# Tuning an antibody against a DUF2190 domain-containing protein

The target is a DUF2190 domain-containing protein from Lentisphaeria.

Target sequence: MQARYIQRGESIDFLPDRDIAAGEIVIRNGLIGVARIPVKKGTLGSLALSGVFDVTKPVRCAFSVGAAVYWDTVRQSAVTSGEVLLGLAAESSKLNDSHVRVILNSGGITINNNEATLNWQTIN

Starting antibody Fv, with each chain numbered sequentially: VH: EVKLEESGGGLVQPGGSMKLSCVASGFTFSDYFMNWVRQSPEKGLEWVAEILNKPNGYGTHYAESVKGRFTISRDDSKSSVYLQMNNLRPEDTGIYYCTREIDGKFDYWGQGTLVTVSA VL: DIVLTQSPASLAVSLGQRATISCRASESVRLDKFLYLNWFQQKPGQPPKLLIYSAKILASGVPARFSGSGSGTDFSLNIHPMEEDDIAMYFCQQTLEYPLTFGGGTKLEIK

Co-folded model of the target and the binder:
Amino acid sequence: MQARYIQRGESIDFLPDRDIAAGEIVIRNGLIGVARIPVKKGTLGSLALSGVFDVTKPVRCAFSVGAAVYWDTVRQSAVTSGEVLLGLAAESSKLNDSHVRVILNSGGITINNNEATLNWQTIN
Amino acid sequence: EVKLEESGGGLVQPGGSMKLSCVASGFTFSDYFMNWVRQSPEKGLEWVAEILNKPNGYGTHYAESVKGRFTISRDDSKSSVYLQMNNLRPEDTGIYYCTREIDGKFDYWGQGTLVTVSA
Amino acid sequence: DIVLTQSPASLAVSLGQRATISCRASESVRLDKFLYLNWFQQKPGQPPKLLIYSAKILASGVPARFSGSGSGTDFSLNIHPMEEDDIAMYFCQQTLEYPLTFGGGTKLEIK
Repeated sequence: MQARYIQRGESIDFLPDRDIAAGEIVIRNGLIGVARIPVKKGTLGSLALSGVFDVTKPVRCAFSVGAAVYWDTVRQSAVTSGEVLLGLAAESSKLNDSHVRVILNSGGITINNNEATLNWQTIN
Repeated sequence: EVKLEESGGGLVQPGGSMKLSCVASGFTFSDYFMNWVRQSPEKGLEWVAEILNKPNGYGTHYAESVKGRFTISRDDSKSSVYLQMNNLRPEDTGIYYCTREIDGKFDYWGQGTLVTVSA
Repeated sequence: DIVLTQSPASLAVSLGQRATISCRASESVRLDKFLYLNWFQQKPGQPPKLLIYSAKILASGVPARFSGSGSGTDFSLNIHPMEEDDIAMYFCQQTLEYPLTFGGGTKLEIK
């Protein structure tokens, strides 16, 4: 048997090394998830890996529907470019909106071998 | 490496016209908003104009002092932004910088081109 | 228009000491949790260089001796320890509202 079904993969367990707030975006070695409820340090919690979320953004950032939405770990906001891809914008947003609606972990992969860029991580 | 190179500045009489160009390289130009900012000893740094990227409809914004006289434009196929300046006044004198903007960060500026409006 | 007033206009600081530059906005440049204030350094004959964005976040490649603080209308740029390379003009900028505006600048020198 090369693969065995374990679970649906909409959420995963994680054991945080600090308190995690409800709605916090958590990055684990290239996995990006949202803690939908608070999780205390050292207790087993759950990270959502899928779903549609309203993600905070600064003014002067706007997205068309289907645009790539990145996470700025320093600013703690959605941004139009970066290294941490959250997913695709589910709806258009305007420059002065306070949030962008994101389909978490949507959009594909990035391939660094002379092909057109796809919006997901390559498996190495 | 990121480069922004302004050109087209010089001496012009009041009421005259001039077109500035800025050629970009080393980054995906079409992702960025582009801005013109000018500098003079009397007024310091003064934002002049902005043009948004294609997803934002190439929207434009102007400082009140230049509205109706200046036109910002861009050509993404040439990685270039332009400033058409008409009906120039002595107070338009200064160094004009091209600067890129992403998510509110003005993280790279060209060297500037001098515009002198004098009789 | 949001007016940015910098003080002092000129500042002389001994090497190794702390330089503090103030920027006061006529209206708050905070919206929600975000602060819309940038700091720039400009040396003679050069364009401005981004030092700090969002009031407190160092731009890439900027030394840790630079820091920013503030919370709406009152902002500070701190340089500690002062080095010879820090002799320059410093400008704040707000990006919350059009027209985008800059402070009048602060000239920093060695005492």

Every structure and binding effect described here comes from computational prediction, not from measurement.

## 1. What does heavy-chain G104->L with light-chain F34->Y/T95->R do?

The combination is computed to be strongly unfavorable, and the starting antibody remains the working design. Originally, heavy-chain G104 and light-chain T95 graze target R60, while light-chain F34 rests against target K57, P58 and S77.

The variant has no reliably modelled position on the target, so its contacts cannot be read. Putting an arginine near target R60 could cause repulsion, but any of the substitutions might be responsible.

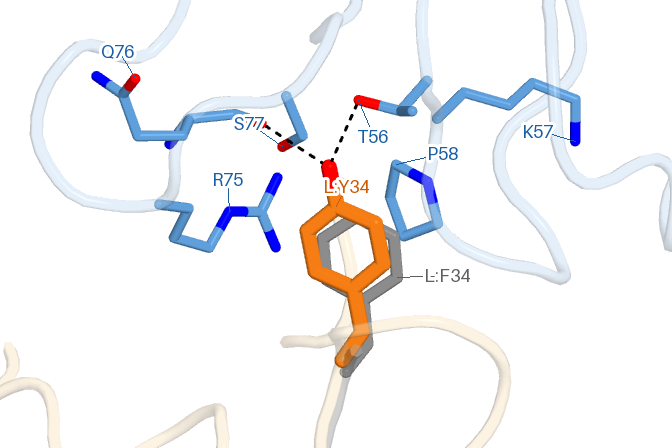
Light-chain F34->Y near target K57, P58 and S77, with the old side chain in gray, the new one in orange and target residues in blue. Here and below, any dashes link polar atoms that lie close in one sampled model; some don't hold up in repeat predictions, and the text doesn't count them.

## 2. How does light-chain T95->L fare?

It underperforms in silico and is dropped. The threonine, in CDR-L3, only brushes target V59 and R60, whereas leucine sits firmly against R60. Elsewhere, heavy-chain D103 loses its close fit with target T80. The larger side chain may shift the antibody enough to cost more than the new contact earns.

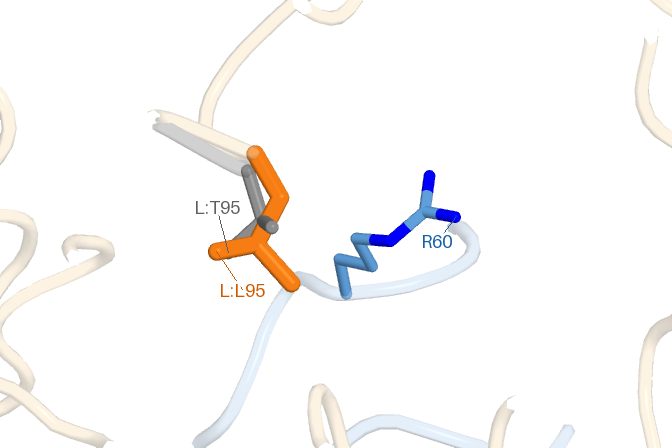
Light-chain T95->L beside target R60, with the old binder laid onto the new pose.

## 3. What comes of heavy-chain G104->V with light-chain L96->F/L100->R?

The result is a large predicted loss, and nothing is kept. In the working design, heavy-chain G104 skims target R60, light-chain L96 skims target V59, and light-chain L100 leans on R60.

Again, no dependable complex emerges. As in trial 1, the set brings both positive charge and hydrophobic bulk toward R60, and their effects cannot be separated.

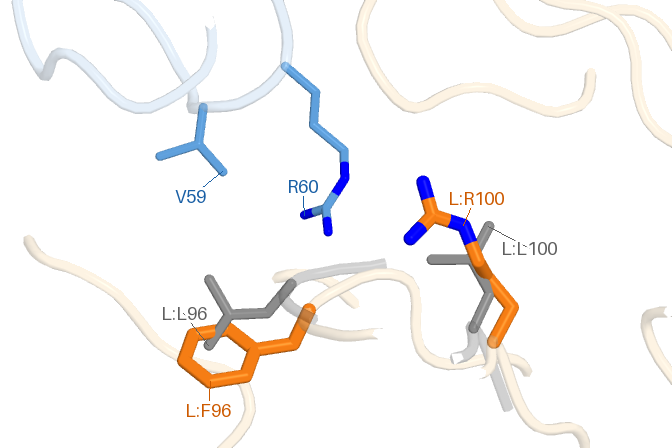
Light-chain L96->F/L100->R with target V59 and R60.

## 4. What happens with light-chain F34->N?

This substitution is computed to be unfavorable, so the phenylalanine stays. Its ring, in CDR-L1, spans target K57, P58 and S77, but asparagine holds only P58. A new contact between light-chain Y98 and target L95 does not compensate. A short polar side chain probably covers too little of this patch.

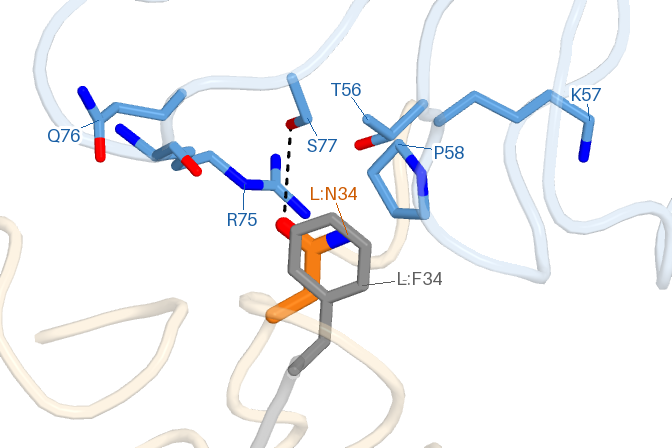
Light-chain F34->N near target K57, P58 and S77.

## 5. What is the effect of heavy-chain K105->L?

It brings a predicted gain and joins the working design. The lysine, in CDR-H3, places its positive charge close to that of target R75. Leucine is neutral and makes only glancing contact with R75, so relief from repulsion is the likeliest explanation. Light-chain Y98 also settles more closely against target R60.

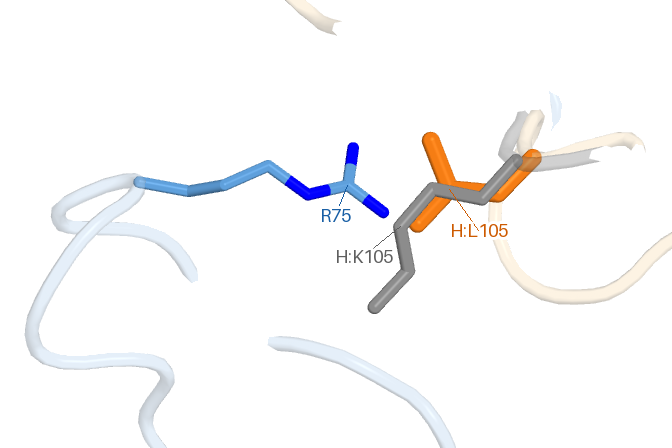
Heavy-chain K105->L beside target R75.

## 6. How does light-chain Y36->L compare?

Leucine underperforms the working design in silico and is set aside. The CDR-L1 tyrosine lies against target P58 and V59 and hydrogen bonds to the V59 backbone. Leucine still touches V59, but gives up P58 and has no hydroxyl to make the bond.

New contacts form from heavy-chain D103 to target C61, and from light-chain L31 and K33 to target V59 and T56, respectively. They appear not to replace what the tyrosine provides.

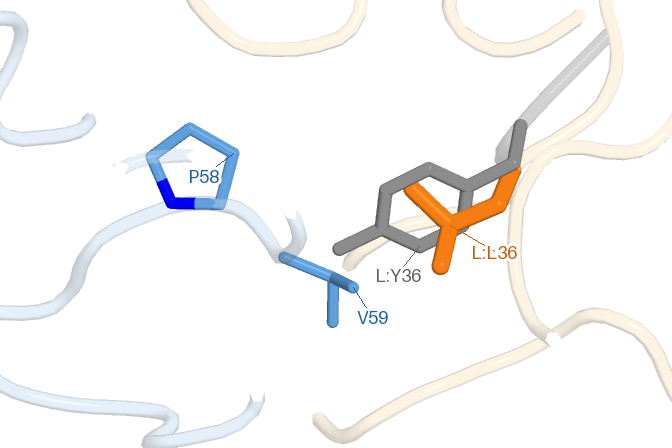
Light-chain Y36->L with target P58 and V59.

## 7. What does heavy-chain G104->N with light-chain Y98->E do?

The pair is computed to be favorable, and both substitutions are carried forward. Where glycine offered almost nothing, heavy-chain N104 hydrogen bonds to the backbone of target V59 and nestles against R60. Light-chain Y98 had touched and hydrogen bonded to R60, and glutamate forms a salt bridge with it instead.

Both changes suit an arginine flanked by accessible backbone, though neither is tested alone. Meanwhile, light-chain F34 trades target P58 for T56, and light-chain K33 loosens from target Q76.

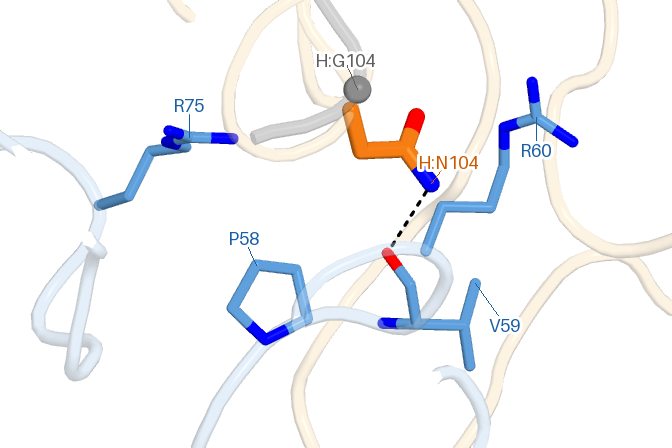
Heavy-chain G104->N near target V59 and R60.

## 8. What follows from heavy-chain F33->I/L52->W with light-chain L100->E?

This set gives a predicted loss and is not adopted. Heavy-chain F33 sits against target L95, while its isoleucine replacement merely grazes target R60. Heavy-chain W52 engages both target residues, where leucine had only skimmed L95. Light-chain E100 turns a nonpolar contact with R60 into a salt bridge.

Light-chain F34 regains target P58, but heavy-chain N104 loses its snug fit against R60. The contacts do not clearly explain the outcome. One possibility is that R60, already paired with heavy-chain E50 and E101 and light-chain E98, has little use for another acid.

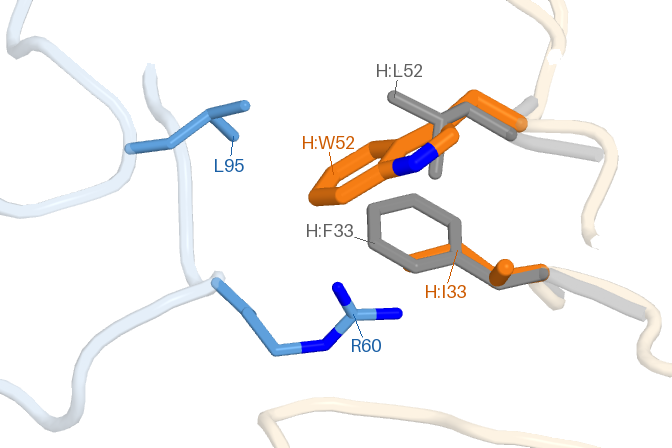
Heavy-chain F33->I/L52->W with target R60 and L95.

## 9. How does heavy-chain F33->Y with light-chain Y36->L/L96->P fare?

It underperforms by a wide margin in silico, leaving the working design unchanged. Heavy-chain Y33 keeps the contact with target L95. Light-chain L36 again gives up target P58 and the hydrogen bond to the V59 backbone, and light-chain P96 only brushes V59, which leucine had contacted well.

Heavy-chain N104 also loses its bond to that backbone. Although light-chain L31 moves onto V59, the weakened hold on this target loop plausibly explains the drop.

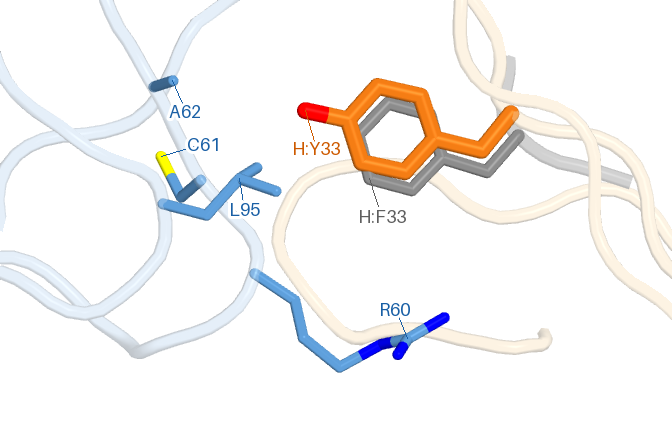
Heavy-chain F33->Y near target R60 and L95.

## 10. What comes of heavy-chain M34->I/G57->N with light-chain F34->L?

The variant outperforms the working design in silico and takes its place. Neither heavy-chain position contacts the target consistently, before or after. Light-chain L34 keeps target T56 and S77 and exchanges K57 for P58.

Nearby, light-chain L31 reaches target S98, and light-chain D32 hydrogen bonds to target T56 and H99. A smaller but still hydrophobic side chain may let CDR-L1 settle closer, although indirect help from the heavy-chain substitutions cannot be excluded.

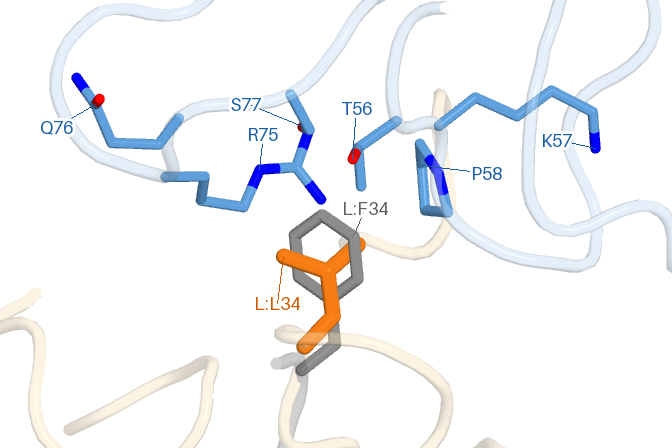
Light-chain F34->L near target T56, K57, P58 and S77.

## 11. What happens with light-chain Y36->R/Y53->F?

The pair is computed to be highly unfavorable and is discarded. Light-chain Y36 had been gripping target P58 and V59, and the framework residue Y53 had rested against target R75.

The variant cannot be placed on the target with confidence. Arginine is the more suspect change, since it replaces a useful ring with positive charge on a basic surface, but the phenylalanine is never tested separately.

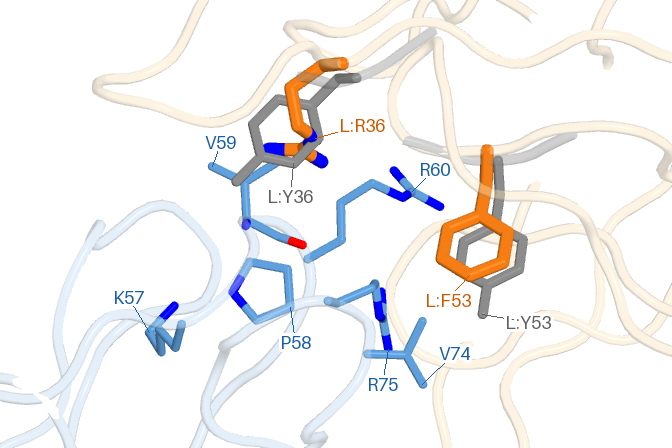
Light-chain Y36->R/Y53->F near target P58, V59 and R75, with the variant laid onto the earlier design's pose.

## 12. What is the effect of heavy-chain L105->K with light-chain L34->N/Y36->L?

A large predicted loss follows, and none is retained. Heavy-chain L105 by now lies against target R75, while the restored lysine finds no lasting partner. Light-chain N34 and L36 only skim the target, losing the close contacts along T56, P58, V59 and S77 and the bond to the V59 backbone.

Light-chain L31, D32 and L96 also let go of target S98, H99 and V59, respectively. New contacts, including a hydrogen bond from heavy-chain N104 to R75, do not make up for this. The result agrees with trials 4 to 6, where each of these residues was the less favored option.

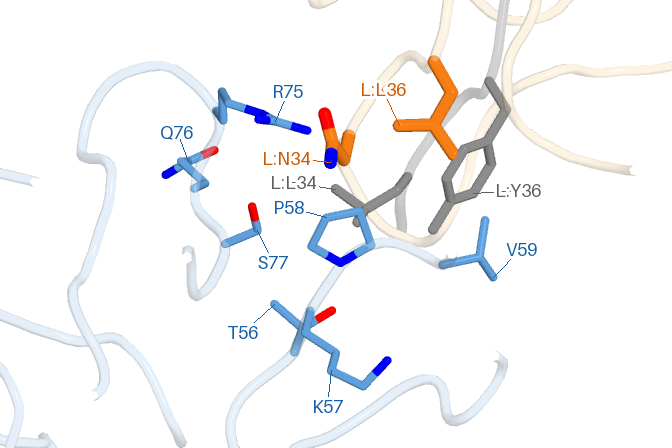
Light-chain L34->N/Y36->L near target P58, V59, R75 and S77.

## 13. What does heavy-chain F33->P/E101->A with light-chain I57->Y do?

This combination is computed to be very unfavorable, so the working design stands. Heavy-chain P33 abandons target L95, and A101 erases a salt bridge to target R60. In CDR-L2, light-chain Y57 keeps target V74 but loses R75.

Light-chain Y53 picks up V74, while light-chain D32 loses its hydrogen bonds and L34 leaves target T56. With so much disrupted, no single substitution can take the blame.

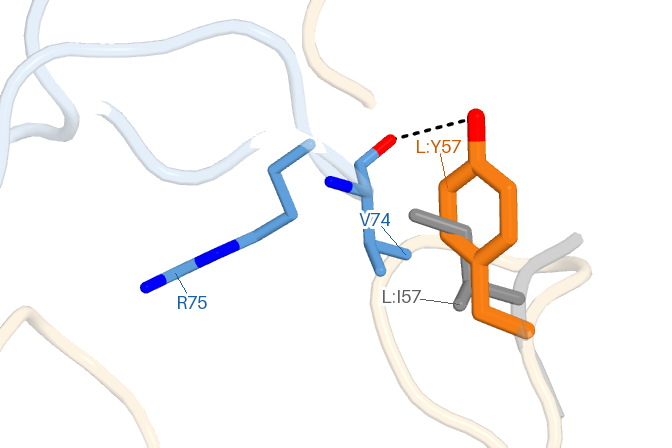
Light-chain I57->Y beside target V74 and R75.

## 14. How does light-chain L34->Q/L96->Y compare?

It underperforms sharply in silico and is not kept. Glutamine hydrogen bonds to the backbone of target R75 but surrenders leucine's fit against T56, P58 and S77. Tyrosine makes only faint contact with target V59, where leucine sat closely.

Light-chain D32 again loses its bonds to target T56 and H99. As with asparagine, a polar amide at light-chain position 34 seems a poor match, though the tyrosine may contribute too.

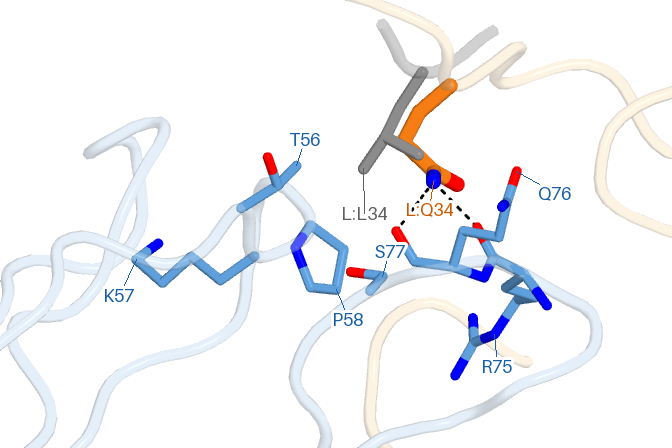
Light-chain L34->Q near target T56, P58, R75 and S77.

## What does this target want from a binder?

The best design is that of trial 10, carrying heavy-chain M34->I/G57->N/G104->N/K105->L and light-chain F34->L/Y98->E. It is computed to be far more favorable than the start, with a confidently modelled interface.

Final sequence: VH: EVKLEESGGGLVQPGGSMKLSCVASGFTFSDYFINWVRQSPEKGLEWVAEILNKPNNYGTHYAESVKGRFTISRDDSKSSVYLQMNNLRPEDTGIYYCTREIDNLFDYWGQGTLVTVSA VL: DIVLTQSPASLAVSLGQRATISCRASESVRLDKLLYLNWFQQKPGQPPKLLIYSAKILASGVPARFSGSGSGTDFSLNIHPMEEDDIAMYFCQQTLEEPLTFGGGTKLEIK

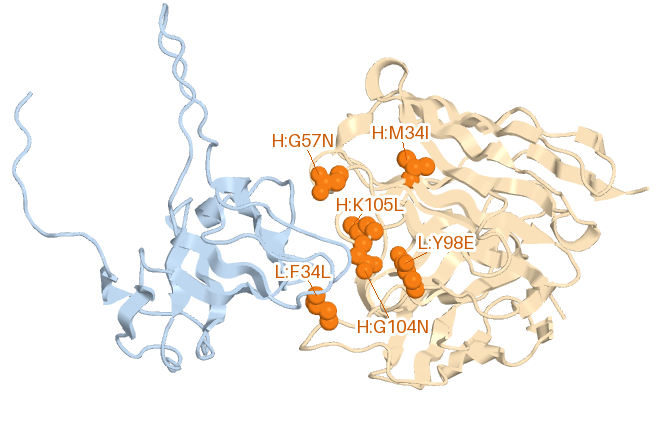
The final complex, with the target in pale blue, the binder in pale orange and side chains that differ from the start as orange spheres.

Around target R60, the predictions favor acids at heavy-chain E50 and E101 and light-chain E98, with a nonpolar neighbor at light-chain L100. For the adjoining target P58 and V59, they favor backbone hydrogen bonds from light-chain Y36 and heavy-chain N104, supported by light-chain L96.

Near target R75, they prefer uncharged side chains: heavy-chain L105 and light-chain Y53 and I57. Heavy-chain D103 adds hydrogen bonds to target R75 and T80, and the ring of heavy-chain F33 covers target L95. At light-chain position 34, the favored design has a medium-sized hydrophobic residue, with light-chain D32 bonding to target T56 and H99.

The predictions argue against positive charge near target R60 or R75, polar amides at light-chain position 34, and replacing light-chain Y36. Hydrophobic bulk at heavy-chain position 104 also looks risky, though it appears only alongside other substitutions.